User: A glutamine on a target helix sits amid this site, where the binder's helix and strand meet it. The target is a BamE domain-containing outer membrane protein assembly factor from Rhodobacterales.

Target: MTRFGGAHRALLATALLLVLPPGTATAQTANPAHQLDPKAGFSSESRRYPDMNATYAREGHEERIARIRSVQPGMSRLDLQRTLGRPAIGYRDGSLEYHLSLSLTGRDRLICQYRVFFDDDGAVERAAWRRPQCANLIWAR

Starting 66-residue minibinder: MEPITEEEYFREFARQDDEDEEERRRRAERIAAARRAYPVSFYRIRGLVYGLARKPDGRLVSVIPP

In silico complex, binder last:
Amino acid sequence: MTRFGGAHRALLATALLLVLPPGTATAQTANPAHQLDPKAGFSSESRRYPDMNATYAREGHEERIARIRSVQPGMSRLDLQRTLGRPAIGYRDGSLEYHLSLSLTGRDRLICQYRVFFDDDGAVERAAWRRPQCANLIWAR
Amino acid sequence: MEPITEEEYFREFARQDDEDEEERRRRAERIAAARRAYPVSFYRIRGLVYGLARKPDGRLVSVIPP
Repeated sequence: MTRFGGAHRALLATALLLVLPPGTATAQTANPAHQLDPKAGFSSESRRYPDMNATYAREGHEERIARIRSVQPGMSRLDLQRTLGRPAIGYRDGSLEYHLSLSLTGRDRLICQYRVFFDDDGAVERAAWRRPQCANLIWAR
Repeated sequence: MEPITEEEYFREFARQDDEDEEERRRRAERIAAARRAYPVSFYRIRGLVYGLARKPDGRLVSVIPP
């Protein structure tokens, strides 16, 4: 009976799983580490031309979406780099840009730009995806 | 995954990704160039649009930018 936490269904937490609702999705989009911000400043999309052939699709560091989701505010720069590896670009302000190859479907991959910003103590303050296609992979689970 | 036309892809991509005209032109050139190497098809997945090139080994890879 107790196990039924049914009563604890009243436990609103679940109710707010309910938060069922768009609110939950909003909470995910409110996560500072996984914001969609095309204006955060990203390296140019100057991978010359698509005629650069098949190796073009391999410029991103392959990474599992679950591993990307472990990036959260407060994570140290060292732990961030242990998680995502070597960044593609280091910026003057100390932020890091990653080019990541993420699974879109079982067969398809998407190359994504992700820029991580740190506070004065060197902890992740926020991070931004350049493209909605990429942020959606993280948000959709 | 819903197949869409190339025309629908360009229209929707411009809207959802907020590209200016120069960026759009460059993306069109990139897709045209990719299409010379591999077949490219366009899809909508959860309201977002993608172009995927099929390599000879059967893998599908995104045309950049995604």

Reply: That residue is target Gln133. All structures and binding outcomes here are computed, and only experiments could confirm them.

User: Binder Tyr50 rests against target Leu104 and Gln133. Is tyrosine 50 to isoleucine favourable or unfavourable for binding?

Reply: Strongly unfavourable, as predicted. No reliable pose emerges, perhaps because isoleucine cannot span the surface the ring covers.

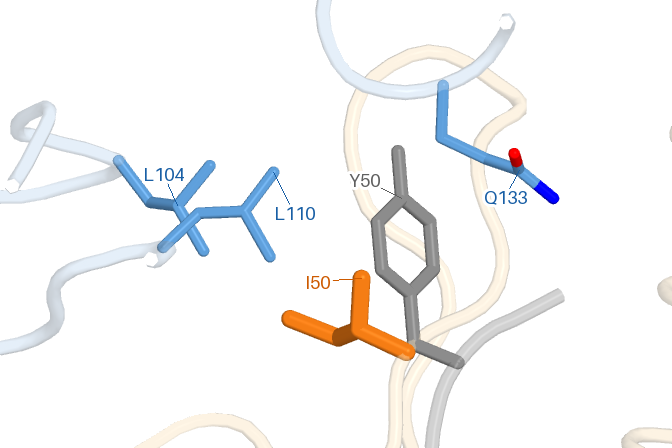
Tyrosine 50 to isoleucine, with the old side chain gray, the new orange, and target Leu104, Leu110 and Gln133 blue. Only one of the repeated predictions is pictured each time, with dashes for its possible hydrogen bonds; only those that persist from model to model count as bonds in the text.

User: Binder Asp17 forms a salt bridge with target Arg131, touches Pro132 and hydrogen-bonds to Gln133. Aspartate 17 to lysine: keep or toss?

Reply: Toss; predicted binding is far worse. The binder has no dependable placement, plausibly because a long, positive side chain suits Arg131 poorly.

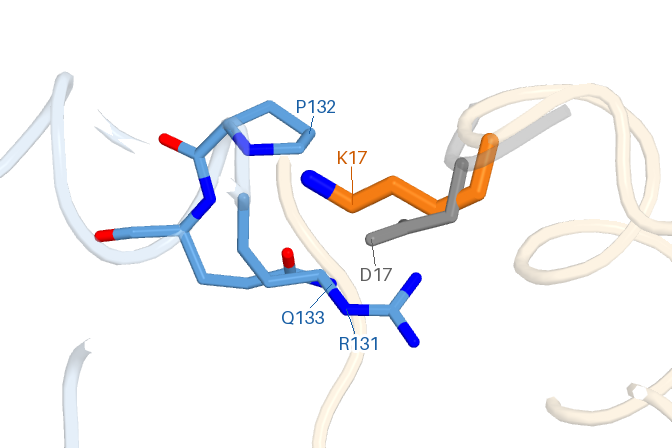
Aspartate 17 to lysine, overlaid on the earlier pose, with target Arg131, Pro132 and Gln133.

User: Binder Arg46 grazes target Asn136 and Ala140, and binder Ile64 grazes target Arg47. Following arginine 46 to serine and isoleucine 64 to threonine, how does the candidate compare with the running best?

Reply: It is predicted to bind worse. Ser46 only brushes Asn136 and Thr64 has no lasting contact, though hydrogen bonds to the target backbone appear elsewhere. Neither mutation can be blamed alone.

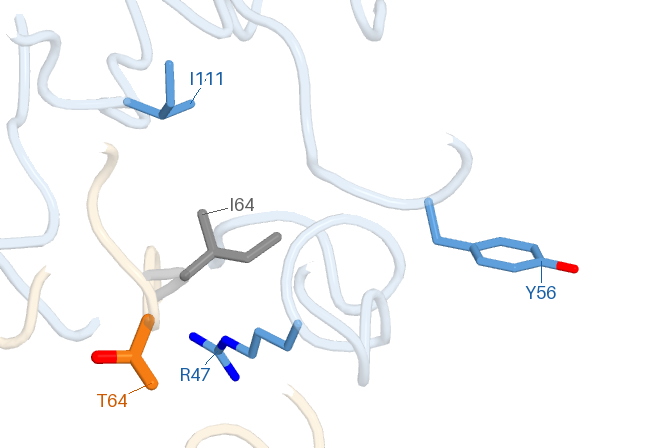
Isoleucine 64 to threonine, with target Arg47, Tyr56 and Ile111.

User: Binder Tyr38 has no regular partner, while Lys55 touches target Ala54 near the like-charged Arg58. Do tyrosine 38 to leucine and lysine 55 to methionine improve or worsen binding?

Reply: They greatly worsen predicted binding. No trustworthy pose remains to show why, or which mutation is responsible.

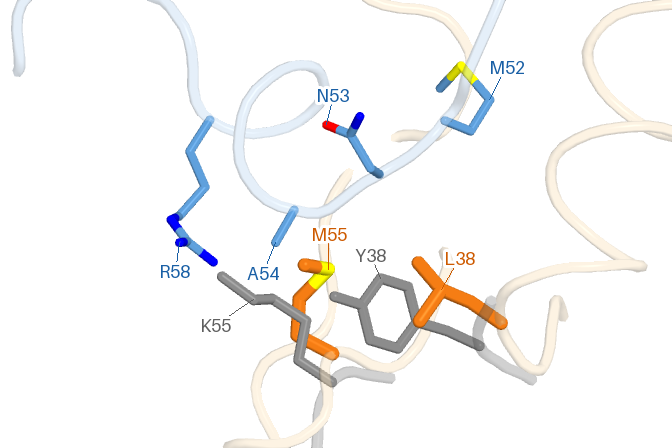
Tyrosine 38 to leucine and lysine 55 to methionine, with target Met52, Asn53, Ala54 and Arg58.

User: Returning to binder Asp17, against target Arg131, Pro132 and Gln133, is aspartate 17 to glutamate favourable or unfavourable?

Reply: Unfavourable in the model. The salt bridge and Pro132 contact survive, but the pose shifts and the Gln133 hydrogen bond goes. The extra length probably spoils the fit.

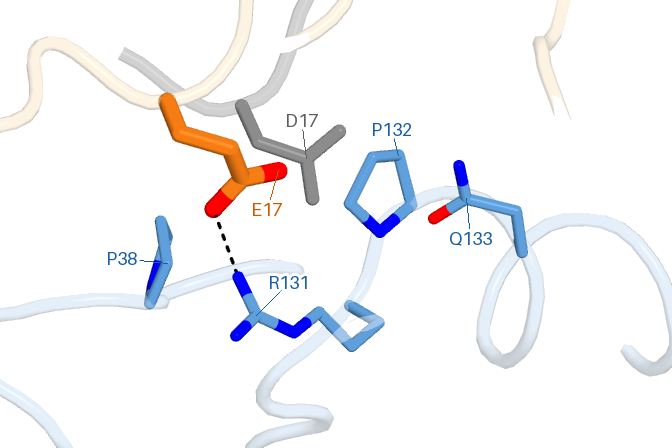
Aspartate 17 to glutamate, with target Arg131, Pro132 and Gln133.

User: Binder Leu48 lies against target Pro132, Gln133 and Asn136. Leucine 48 to glutamine: keep or toss?

Reply: Toss; computed binding worsens. The binder moves and gains contacts elsewhere, but Gln48 misses Pro132. A nonpolar side chain likely suits that ring better.

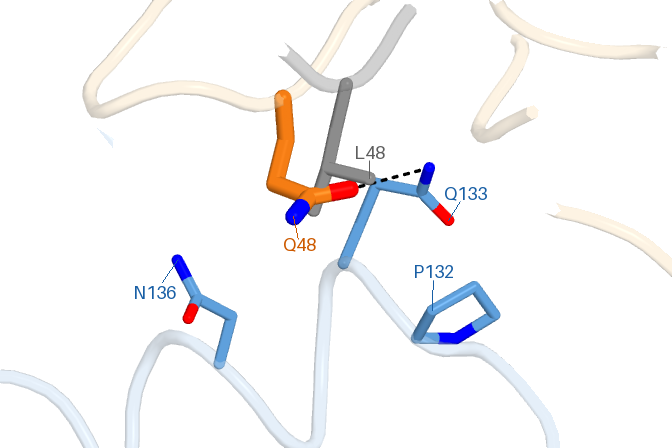
Leucine 48 to glutamine, with target Pro132, Gln133 and Asn136.

User: Binder Leu60 touches target Asp108. After leucine 60 to arginine, how does the candidate compare?

Reply: It is predicted to bind better and replaces the start as the running best. Arg60 keeps the contact, adds a salt bridge to Asp108 and pairs backbones with target Arg109. Binder Val61 and Ser62 engage target Ile111, although binder Leu48 leaves Pro132. Complementary charge probably helps align the strands.

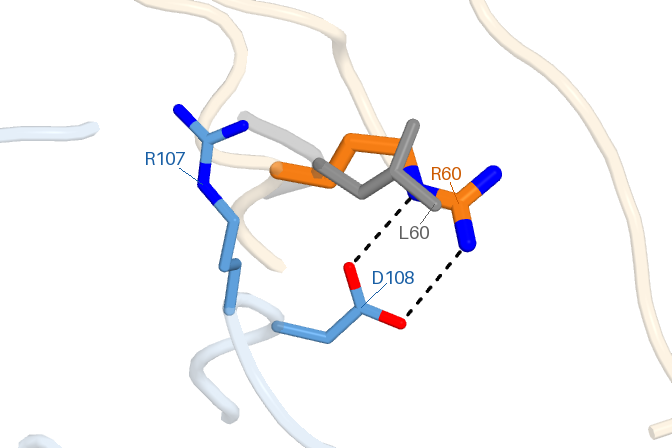
Leucine 60 to arginine, with target Arg107 and Asp108.

User: Binder Arg30 now leans on target Tyr49. Does arginine 30 to valine improve or worsen binding?

Reply: Neither; the prediction looks neutral, so arginine stays. Val30 meets target Met52 instead, apparently an even trade.

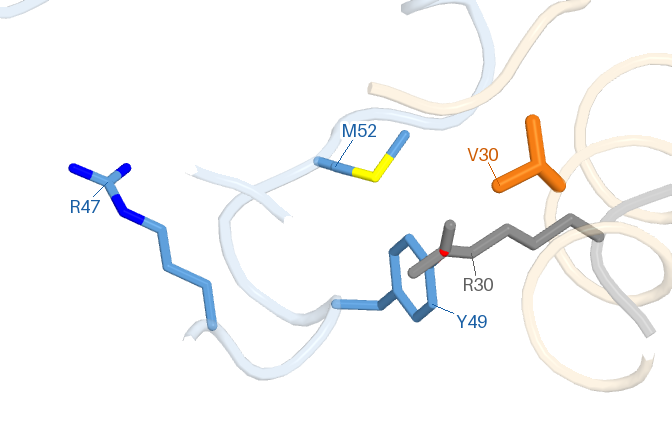
Arginine 30 to valine, with target Arg47, Tyr49 and Met52.

User: Binder Phe13 touches target Arg131. Binder Ser62 touches target Leu110 and hydrogen-bonds to the backbone at Arg109 and Ile111. Are phenylalanine 13 to threonine and serine 62 to valine together favourable or unfavourable?

Reply: Very unfavourable for predicted binding. In a shifted pose, Thr13 disengages, Val62 meets target Ala57, and binder Asp17 loses target Pro132 and Gln133. Losing the ring, the hydroxyl or both could explain it.

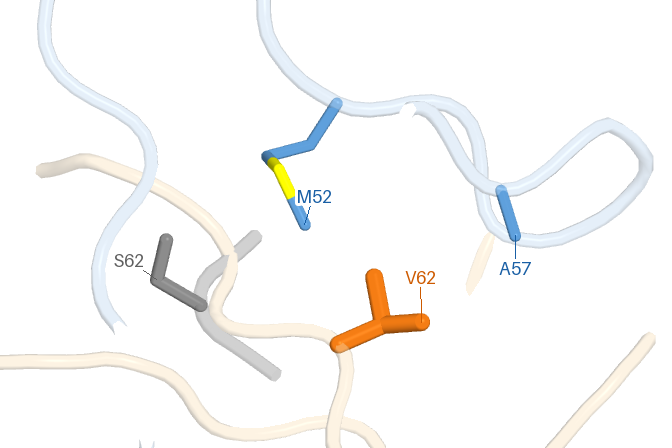
Serine 62 to valine, the old binder overlaid on the new pose, with target Met52 and Ala57.

User: Binder Gly58 just reaches target Arg107. Glycine 58 to tyrosine: keep or toss?

Reply: Toss; modelled binding worsens. Tyr58 finds no stable partner, the pose changes, and binder Asp17 again loses target Pro132 and Gln133. The backbone may need glycine's flexibility here.

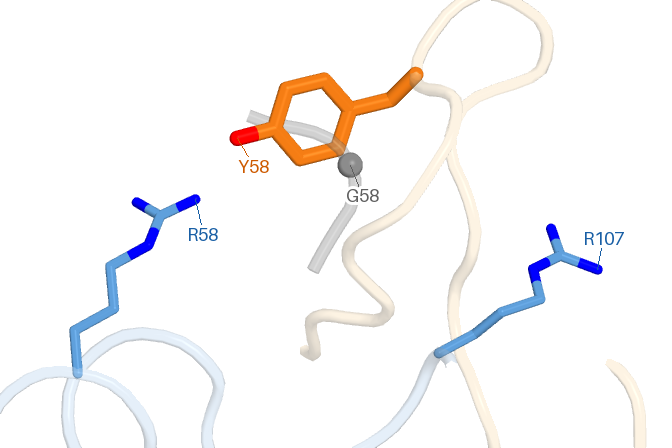
Glycine 58 to tyrosine, with target Arg58 and Arg107.

User: Binder Leu52 sits against target Asp108. Following leucine 52 to histidine, how does binding compare?

Reply: It is predicted to be comparable, and leucine stays. His52 only skims target Leu104 and Asp108, and the shifted binder loses some strand contacts. The contacts don't explain why this costs so little.

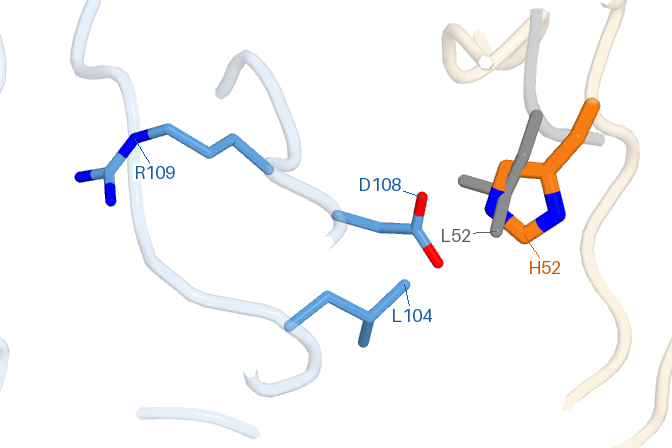
Leucine 52 to histidine, with target Leu104, Asp108 and Arg109.

User: Binder Arg27 makes no sustained contact, while Ile45 touches target Leu104. Do arginine 27 to histidine and isoleucine 45 to tyrosine improve or worsen binding?

Reply: They improve predicted binding, and both enter the running best. His27 stays uninvolved, while Tyr45 covers target Leu104 and Thr105, and binder Arg60 gains a backbone hydrogen bond with target Arg107. The broader ring may help, but neither mutation is tested alone.

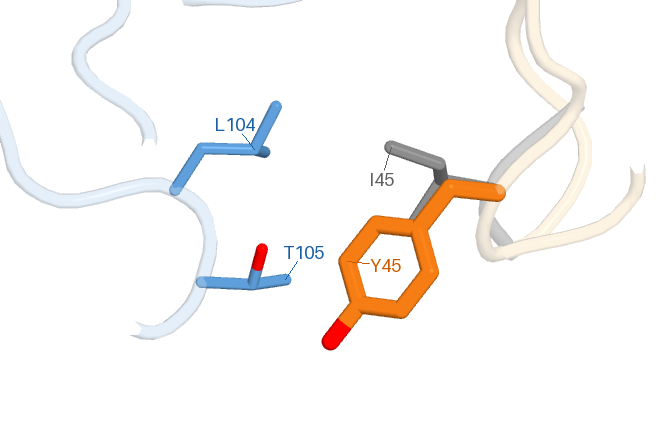
Isoleucine 45 to tyrosine, with target Leu104 and Thr105.

User: Binder Arg26 has no consistent target partner. Is arginine 26 to glutamate favourable or unfavourable?

Reply: Neither, by prediction, so it is not retained. Glu26 brushes target Arg48, probably too lightly for the opposite charges to matter.

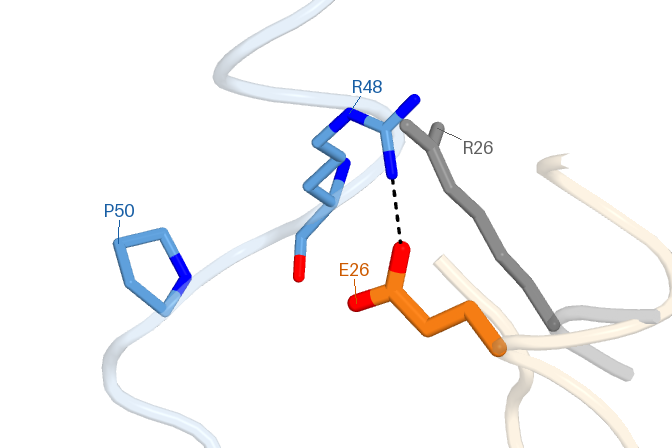
Arginine 26 to glutamate, with target Arg48 and Pro50.

User: Binder Ala37 also lacks a steady contact. Alanine 37 to glutamine: keep or toss?

Reply: Either; expected binding is about the same, and alanine stays. Gln37 touches target Asn53 and hydrogen-bonds to the backbone there and at Met52. Those bonds may merely replace bonds to water.

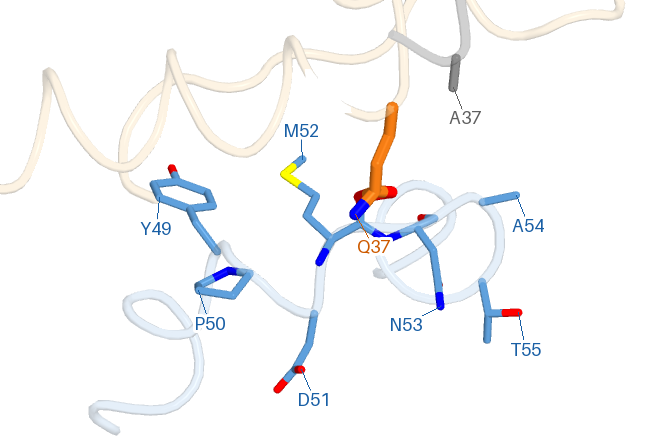
Alanine 37 to glutamine, with the target stretch around Met52 and Asn53.

User: Binder Asp18 has no settled contact, and Lys55 now grazes target Glu59. After aspartate 18 to methionine and lysine 55 to glutamate, how does the candidate compare?

Reply: It binds comparably in the model, so neither is kept. Met18 remains unengaged, and Glu55 forms a salt bridge with target Arg58. Losses elsewhere, including binder Phe13 against target Arg131, may offset that gain.

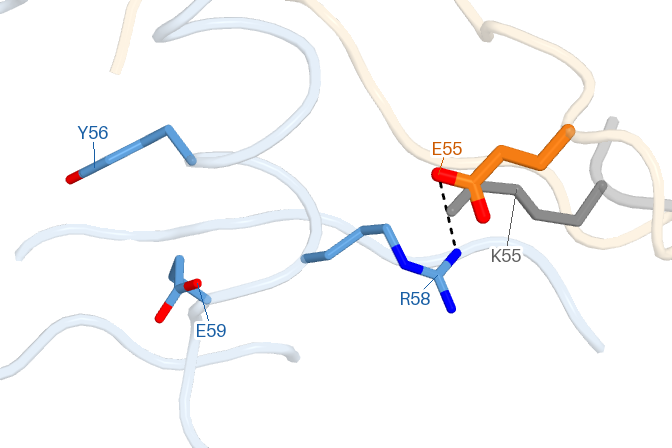
Lysine 55 to glutamate, with target Tyr56, Arg58 and Glu59.

User: Binder Asp20 sits in a loop without a regular target contact. Does aspartate 20 to glutamate improve or worsen binding?

Reply: Neither; computed binding hardly changes, and aspartate stays. Glu20 just reaches target Lys39, while binder Ile64 loses target Arg131. Both effects seem minor.

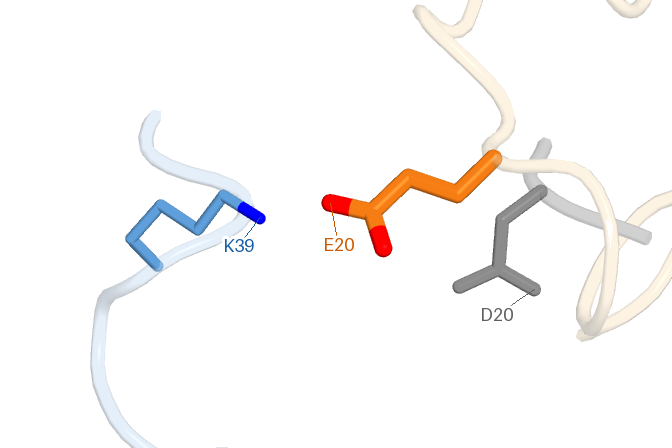
Aspartate 20 to glutamate, with target Lys39.

User: Binder Asp17 still has its salt bridge to target Arg131 and its contacts with Pro132 and Gln133. Is aspartate 17 to asparagine favourable or unfavourable?

Reply: Favourable for predicted binding, giving a new running best. Asn17 hydrogen-bonds to Arg131 and Gln133 and stays against Pro132, while binder Phe13 and Gln16 also engage Gln133. Since the longer glutamate and lysine both fare worse, length and hydrogen-bond geometry appear to matter more than negative charge.

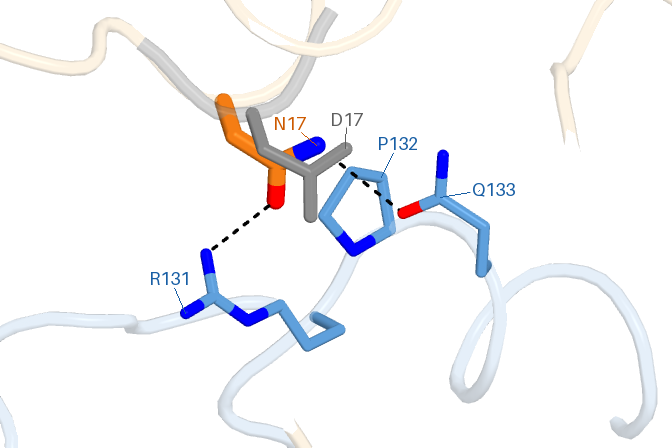
Aspartate 17 to asparagine, with target Arg131, Pro132 and Gln133.

User: Binder Gln16 hydrogen-bonds to target Gln133, and binder Asp57 skims target Arg107. Glutamine 16 to phenylalanine with aspartate 57 to tyrosine: keep or toss?

Reply: Toss; predicted binding worsens. Phe16 only brushes target Pro132, and Tyr57 holds no contact. The lost hydrogen bond is a plausible cause, though either mutation could contribute.

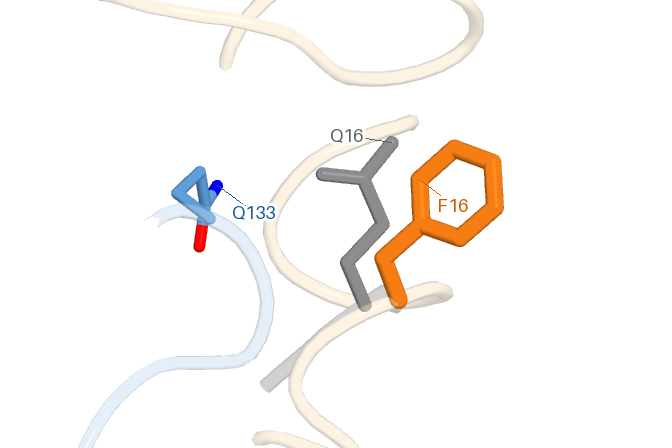
Glutamine 16 to phenylalanine, with target Gln133.

User: Which candidate is best overall?

Reply: The one combining leucine 60 to arginine, arginine 27 to histidine, isoleucine 45 to tyrosine and aspartate 17 to asparagine. It is predicted to bind far better than the start, with a confidently modelled interface.

Its sequence: MEPITEEEYFREFARQNDEDEEERRRHAERIAAARRAYPVSFYRYRGLVYGLARKPDGRRVSVIPP

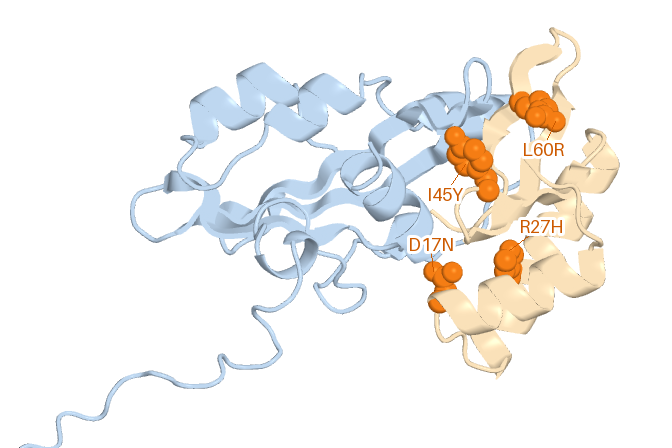
The whole final complex, with the target pale blue, the binder pale orange and side chains that differ from the start as orange spheres.

User: What does this target want from a binder?

Reply: The predictions favour a close fit around target Arg131, Pro132 and Gln133. The binder supplies it with a short, neutral hydrogen-bonding side chain at 17 and nonpolar Leu48, probably supported by Phe13 and Gln16. Over target Leu104, they favour aromatic Tyr50 on the binder, and possibly Tyr45. Along the target strand from Asp108 to Ile111, they favour backbone pairing, with positive Arg60 facing the aspartate and probably a small, polar residue at binder position 62.

They argue against longer charged side chains at binder position 17, glutamine at 48, losing the ring at 50 and replacing Gly58 with a bulky residue. Extra polar contacts at the periphery bring little predicted benefit.